Scientist: A methionine sits on a strand of our target, glutathione peroxidase from an unclassified Phenylobacterium, and two helices of a 94-residue minibinder gather around it.

The target sequence is: MSEETPPALPDRLSVDPNSPYYDADVLQRNVGVRFKGQDKTNVEEYCVSEGWVRLAVGNSKDRHGNALTMKLQGPVEPYYREG

The starting binder is: GLEEEAEEIIEEQEESIKKAIELAEDNEQVFKEFLKALLEENKEVFAPNEEKAILFYKLAVKKFGLSEKEKKIFRRQIYKFLKENGLSFEKFLE

Predicted complex (target, then binder):
Amino acid sequence: MSEETPPALPDRLSVDPNSPYYDADVLQRNVGVRFKGQDKTNVEEYCVSEGWVRLAVGNSKDRHGNALTMKLQGPVEPYYREG
Amino acid sequence: GLEEEAEEIIEEQEESIKKAIELAEDNEQVFKEFLKALLEENKEVFAPNEEKAILFYKLAVKKFGLSEKEKKIFRRQIYKFLKENGLSFEKFLE
């Protein structure tokens, strides 16, 4: 059974456990991100107040395990998927 | 203008481009996929004017010192992008 009210979505959120913006409780709740009005499924990190997302590009990682990502500027709307 | 817009993308993505180049030493497909995504995600900058995409290629070659193999991959991705968007690429072949 899910909690009655999910926590407020943070201004900045990362899927990287080593990031100070990682939040397992939020991430397990099926977070979606709409960027420039379009759903993006490959978001590694977002920041609403600064207006950007960081997208994973492919599945490749470097020798240190870092994903290849691309940062895009624009309006960000995170939400909980419940439909 | 055109050059400034292309330079902005290069500067914003500098670390990602460098990482894609590093990874391409072991896997050319990584560089291909990165370039395709970069062009597609910045389509609104490049699509109205093929000259921006050509400038982007030339500036990237100068800044990152691409190998001959990397230049071939980059040219092919620019060519595909221009063709898919109905843009001229005749000047690019020069």

Colleague: That is target M70, which forms a nonpolar patch with loop residues V57 and L68. All structures and outcomes here are computed, so each verdict comes from a prediction and not an experiment.

Scientist: Is the binder mutation Q13N expected to keep, gain or lose binding?

Colleague: It is predicted to gain, and becomes the working design. On helix 1, both amides touch target M70 and hydrogen bond to the backbone of target K71. Binder E12 adds a salt bridge to target K71 and a hydrogen bond to Q73, so the shorter side chain may seat the helix better against the strand.

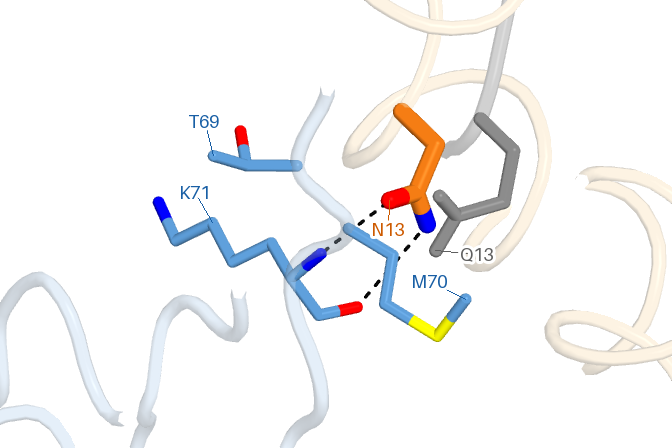
Q13N beside target T69, M70 and K71, with the old side chain gray, the new one orange and target residues blue. In every panel, a dashed line is a polar contact in that particular model; the text follows the consensus of the predictions, so the two can differ.

Scientist: Does E12D/E41G reduce binding?

Colleague: No, predicted binding increases, and both mutations carry forward. Binder D12 keeps the hydrogen bond to target Q73 and touches K71 without the salt bridge. On helix 2, glycine gives up a salt bridge to target K40 and contact with L55, M70 and L72, while its backbone hydrogen bonds to target K36. Either mutation could be responsible.

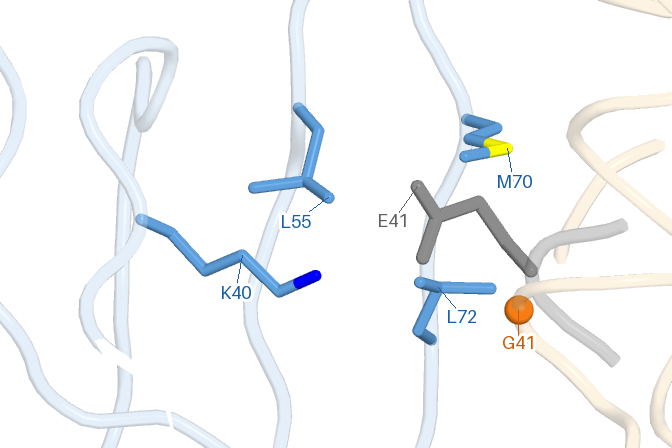
E41G beside target K40, L55, M70 and L72.

Scientist: Does K19R/L38R/E44K hold onto the target as well as the working design?

Colleague: No, it is predicted to hold far less well, with no reliable placement. Previously, binder K19 paired with target D62, binder L38 lay against target M70, and binder E44 grazed target K36. Charge in the nonpolar patch or repulsion between lysines could be the cause.

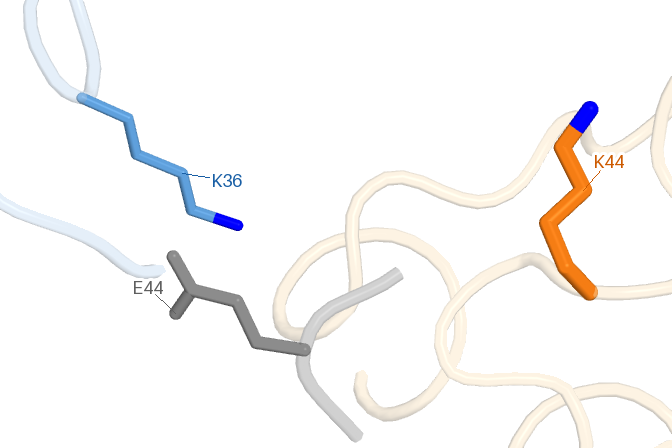
E44K laid onto the earlier design's pose, beside target K36.

Scientist: Is N13E tolerated without loss of affinity?

Colleague: No, predicted affinity falls sharply, and the complex becomes uncertain. Binder N13 hydrogen bonds to the backbone of target K71. Glutamine also managed that, so glutamate's problem is probably its charge or its inability to donate a hydrogen bond, more than its length.

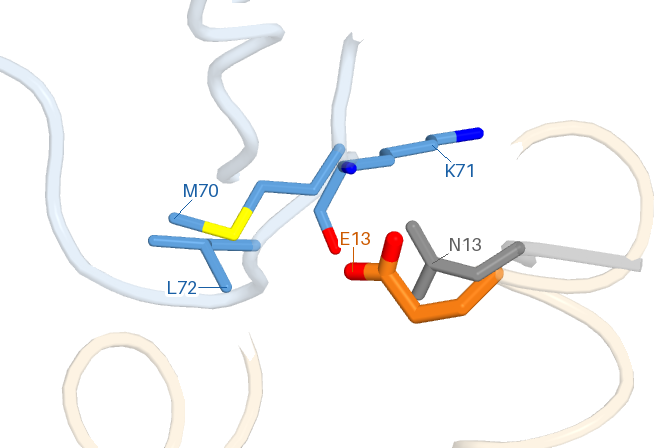
N13E laid onto the earlier design's pose, beside target M70, K71 and L72.

Scientist: Should A24G/A37M/E44D keep, gain or lose binding?

Colleague: A gain is expected, and this becomes the working design. On helix 2, M37 reaches target V57 as well as M70, which alanine already touched. Binder D44 turns a glancing contact with target K36 into a salt bridge, and binder E33 now meets target V57. Binder position 24 has no lasting contact either way. Fuller nonpolar coverage and charge pairing may both contribute.

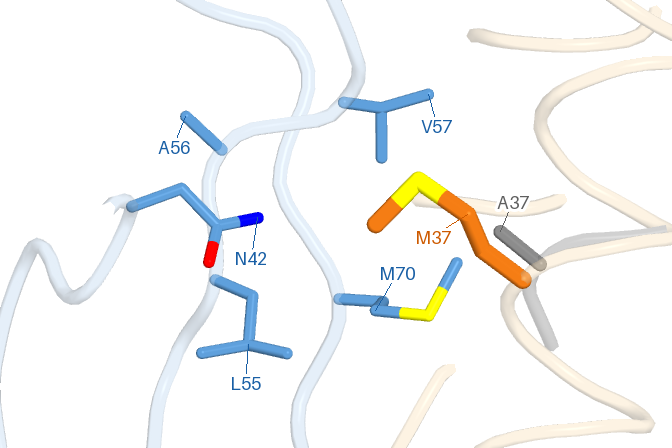
A37M beside target N42, L55, A56, V57 and M70.

Scientist: Does S16I weaken binding?

Colleague: Yes, greatly in the prediction, which finds no dependable arrangement. Binder S16, on helix 1, hydrogen bonds to the backbone of target T69. Isoleucine has no hydroxyl, and its branched bulk probably crowds the strand.

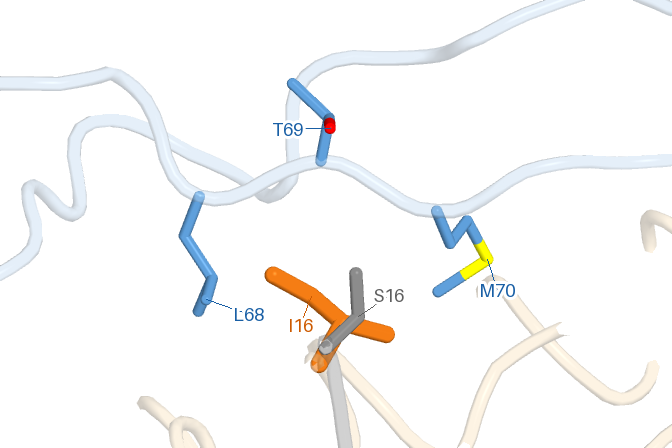
S16I beside target L68, T69 and M70.

Scientist: With L23A/L38Y, does the binder hold on as well as before?

Colleague: No, its modelled hold is much weaker. Binder L23 rested against target loop residues K61 and D62, which alanine scarcely reaches. Binder Y38 still meets target M70, but binder E33 loses target V57. Lost loop coverage or the larger ring could be to blame.

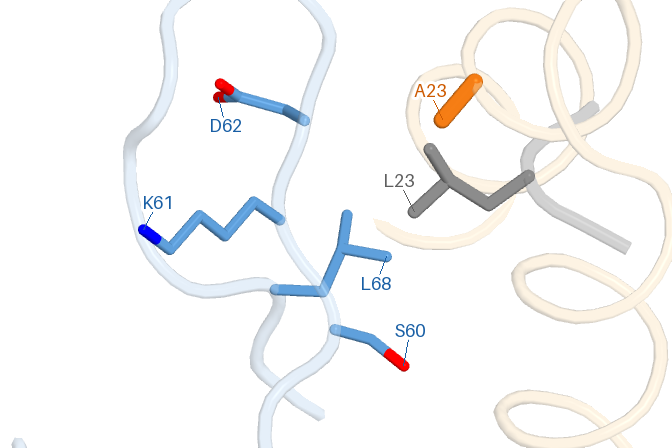
L23A beside target S60, K61, D62 and L68.

Scientist: Can the design take M37Y/D44Q without losing affinity?

Colleague: No, the computed loss is large. Tyrosine retains methionine's contacts with target V57 and M70, but neutral glutamine only brushes target K36, losing the salt bridge. Binder E33 also leaves target V57. The effects of the ring and the lost charge cannot be separated.

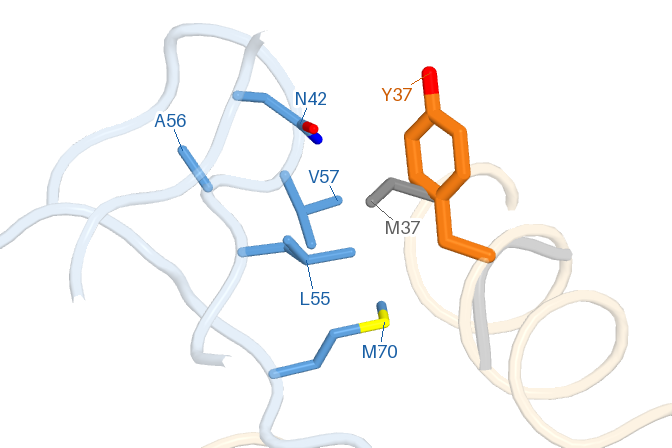
M37Y beside target L55, V57 and M70.

Scientist: What is expected of M37V alone: binding kept, gained or lost?

Colleague: It is predicted to lose binding, so M37 stays. Valine still touches target V57 and M70, but binder E33 loses target V57 and binder E22 loses a salt bridge to target R63. Methionine's long, flexible chain may let the helices settle more favorably.

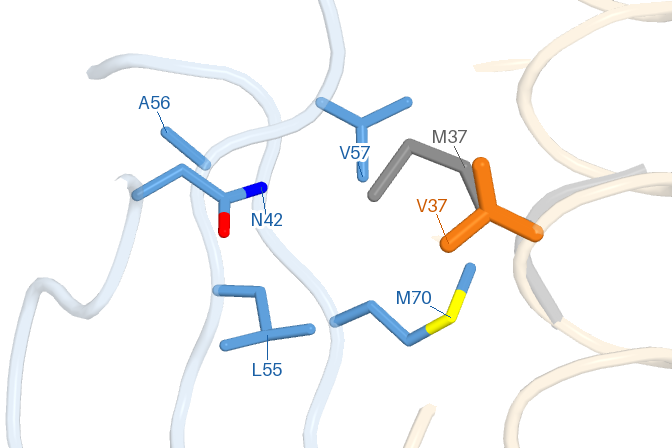
M37V beside target L55, V57 and M70.

Scientist: Does L23M/G41E reduce binding?

Colleague: No, predicted binding stays about level, and the working design is unchanged. Binder M23 adds target S60 and L68 to leucine's contacts with K61 and D62. Binder E41 trades the backbone hydrogen bond to target K36 for a salt bridge to K40 and contact with L55 and L72. The wider contact brings no evident benefit.

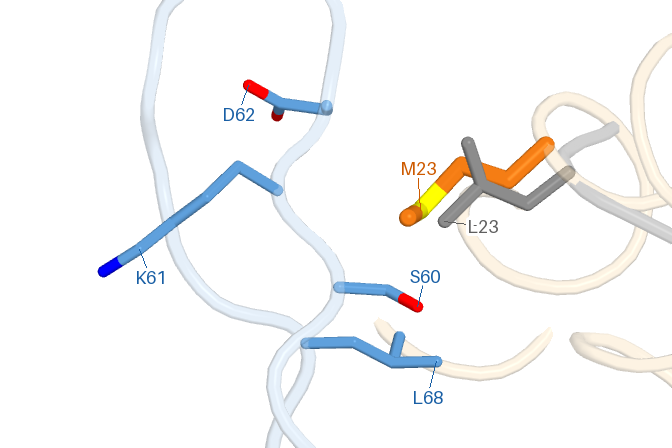
L23M beside target S60, K61, D62 and L68.

Scientist: Does F34V/G41S still hold the target as well?

Colleague: No, it is expected to hold far less well, and cannot be placed with confidence. Binder F34, on helix 2, spanned target V57, L68 and M70, and valine is probably too small for that. Serine might also disturb the backbone bond from binder G41 to target K36.

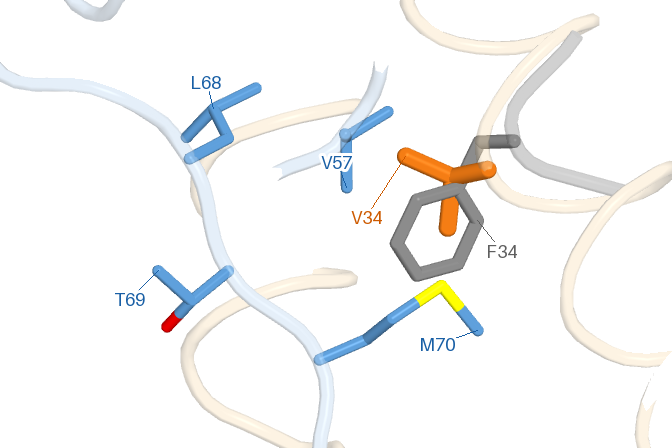
F34V beside target V57, L68, T69 and M70.

Scientist: Is N13L/K19P tolerated with affinity intact?

Colleague: No, modelled affinity drops steeply. Leucine loses the hydrogen bond to the backbone of target K71, and proline loses the salt bridge to target D62, leaving faint contacts at both positions. Binder D12 touches target Q73 without its hydrogen bond, and binder F34 leaves target L68, although binder V30 gains target S60. Proline may also distort helix 1.

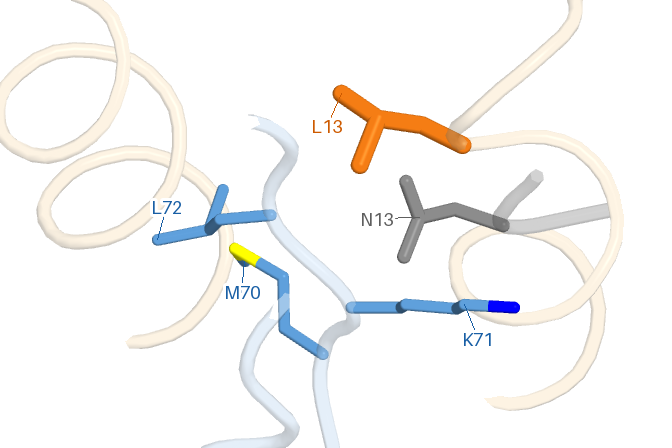
N13L beside target M70, K71 and L72.

Scientist: Would S16A/F34W/M37F keep, gain or lose binding?

Colleague: A large loss is predicted. Alanine removes serine's hydrogen bond to the backbone of target T69. Binder W34 bonds to that backbone and keeps target V57 and L68, but loses M70. Binder F37 retains target V57 and M70, while binder V30 gains target S60 and binder E33 loses target V57. The larger rings may fit poorly, or the missing hydroxyl may dominate.

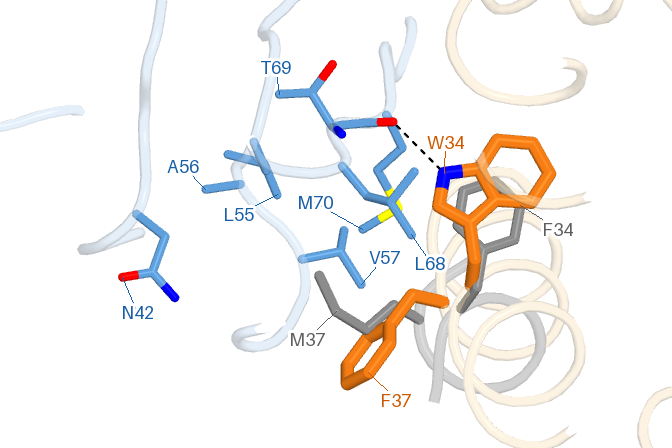
F34W/M37F beside target V57, L68, T69 and M70.

Scientist: Does E33L/L38V lower binding?

Colleague: Yes, predicted binding is far lower. On helix 2, position 33 still touches target V57 and position 38 still touches target M70, but binder F34 loses its contact with that methionine. This suggests shifted packing, though the contacts hardly explain so large a loss.

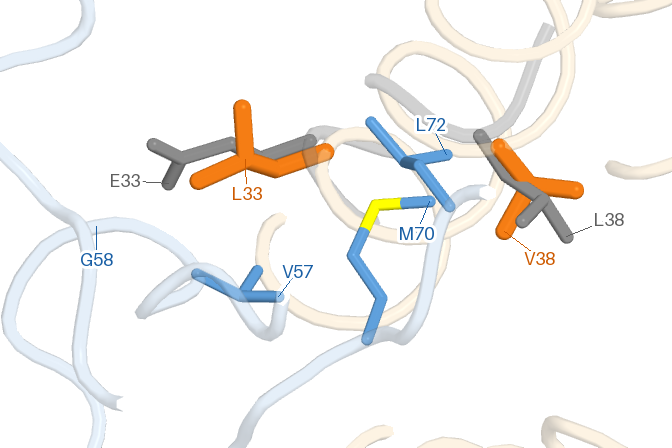
E33L/L38V beside target V57, G58, M70 and L72.

Scientist: Does A20Y/F34R hold on as well as the working design?

Colleague: No, its computed hold is far weaker, with no trustworthy complex. Binder A20 sat against target L68, and binder F34 covered the nonpolar patch. Tyrosine may be too bulky for alanine's space, while arginine brings charge to a greasy surface.

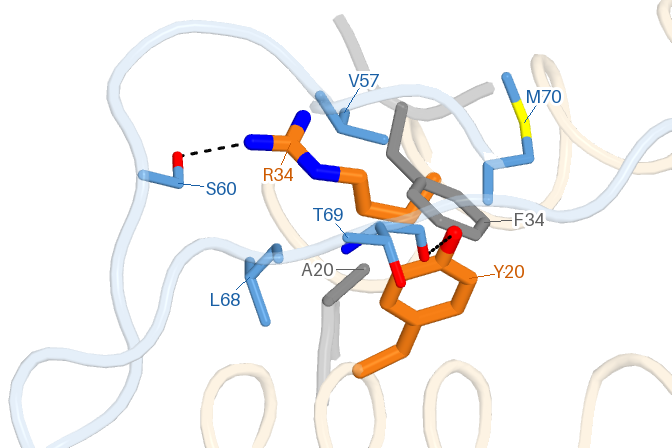
A20Y/F34R beside target V57, S60, L68 and M70.

Scientist: Is G41E/I54V tolerated without loss of affinity?

Colleague: Yes, predicted affinity is about unchanged, and neither mutation is adopted. Binder E41 again exchanges the bond to target K36 for a salt bridge to K40 and contact with L55 and L72, apparently an even trade. Position 54, on binder helix 3, has no persistent target contact before or after.

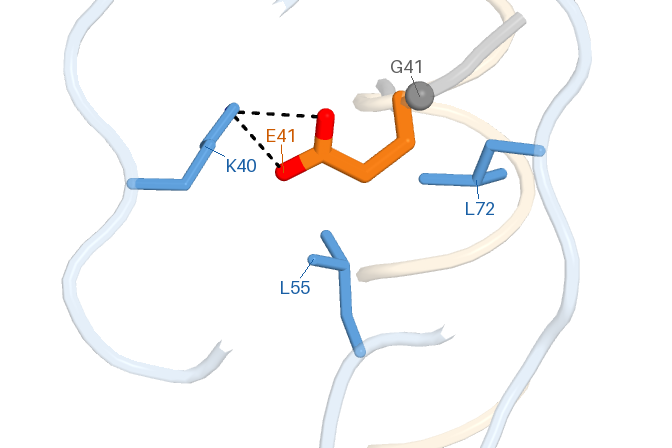
G41E beside target K40, L55 and L72.

Scientist: Is L23M by itself likely to keep, gain or lose binding?

Colleague: It is predicted to keep it, and the working design retains leucine. Methionine again touches target S60 and L68 in addition to K61 and D62. Either sizeable nonpolar side chain seems to cover this loop adequately.

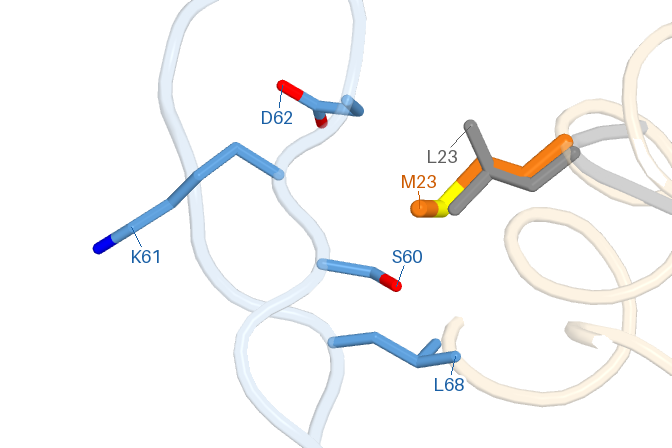
L23M beside target S60, K61, D62 and L68.

Scientist: Does D12E/A20K reduce binding?

Colleague: Yes, severely in the prediction, and the binder's position becomes uncertain. Binder D12 hydrogen bonded to target Q73, and binder A20 touched target L68. Earlier designs accommodated E12, so suspicion falls on the long, charged lysine, although it is not isolated here.

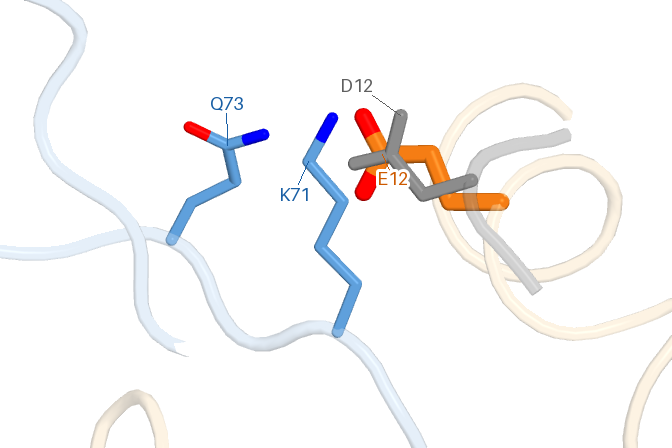
D12E laid onto the earlier design's pose, beside target K71 and Q73.

Scientist: Does E14V/K72R still hold onto the target as well?

Colleague: Yes, it is predicted to hold even better, and both mutations are kept. Binder positions 14, on helix 1, and 72, on helix 4, make no sustained target contact before or after, so the contacts do not explain the gain.

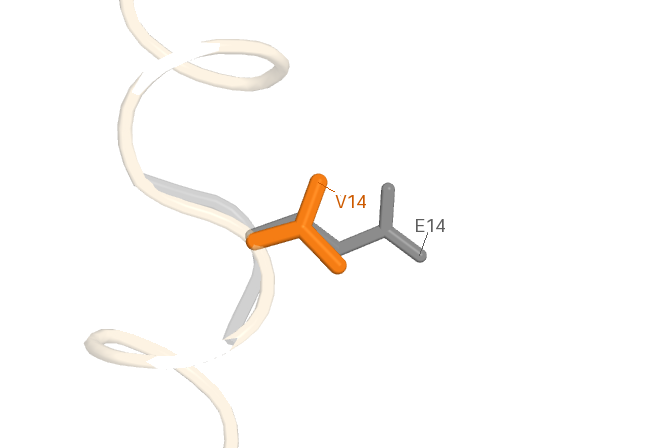
E14V, with no target residue close enough to be drawn.

Scientist: Which design is best overall?

Colleague: That one, which carries E12D/Q13N/E14V/A24G/A37M/E41G/E44D/K72R. It is predicted to bind far better than the start, with a confidently modelled interface.

Its sequence is: GLEEEAEEIIEDNVESIKKAIELGEDNEQVFKEFLKMLLEGNKDVFAPNEEKAILFYKLAVKKFGLSEKEKRIFRRQIYKFLKENGLSFEKFLE

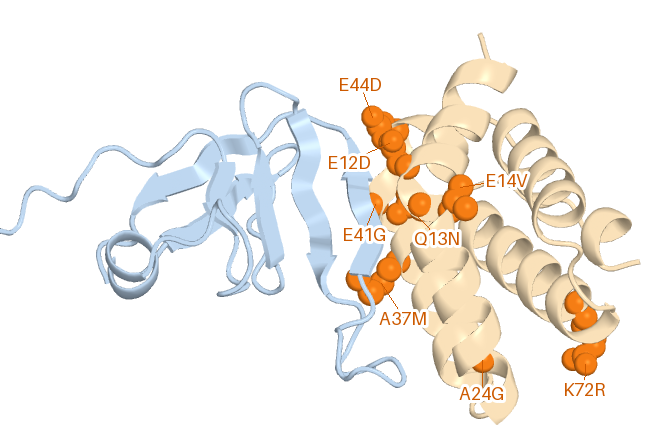
The final complex, with the target pale blue, the binder pale orange and side chains that differ from the start as orange spheres.

Scientist: So what does this target want from a binder?

Colleague: The predictions favor short polar side chains where helix 1 follows the target strand: N13 and S16 bonding to the backbone of target K71 and T69, and D12 reaching target Q73. By the loop, they favor a small A20 against target L68 and leucine or methionine at binder position 23, with binder K19 and E22 pairing with target D62 and R63.

On helix 2, they favor F34, a flexible M37 and L38 over the nonpolar patch around target M70, and D44 opposite target K36. Binder position 41 accepts glycine or glutamate.

The clearest things to avoid in the binder are glutamate at 13, isoleucine at 16 and valine at 37, each unfavorable alone. Combined mutations also caution against bulk at 20, proline in helix 1, smaller side chains at 23, 34 or 38, and charges or larger rings over the nonpolar patch.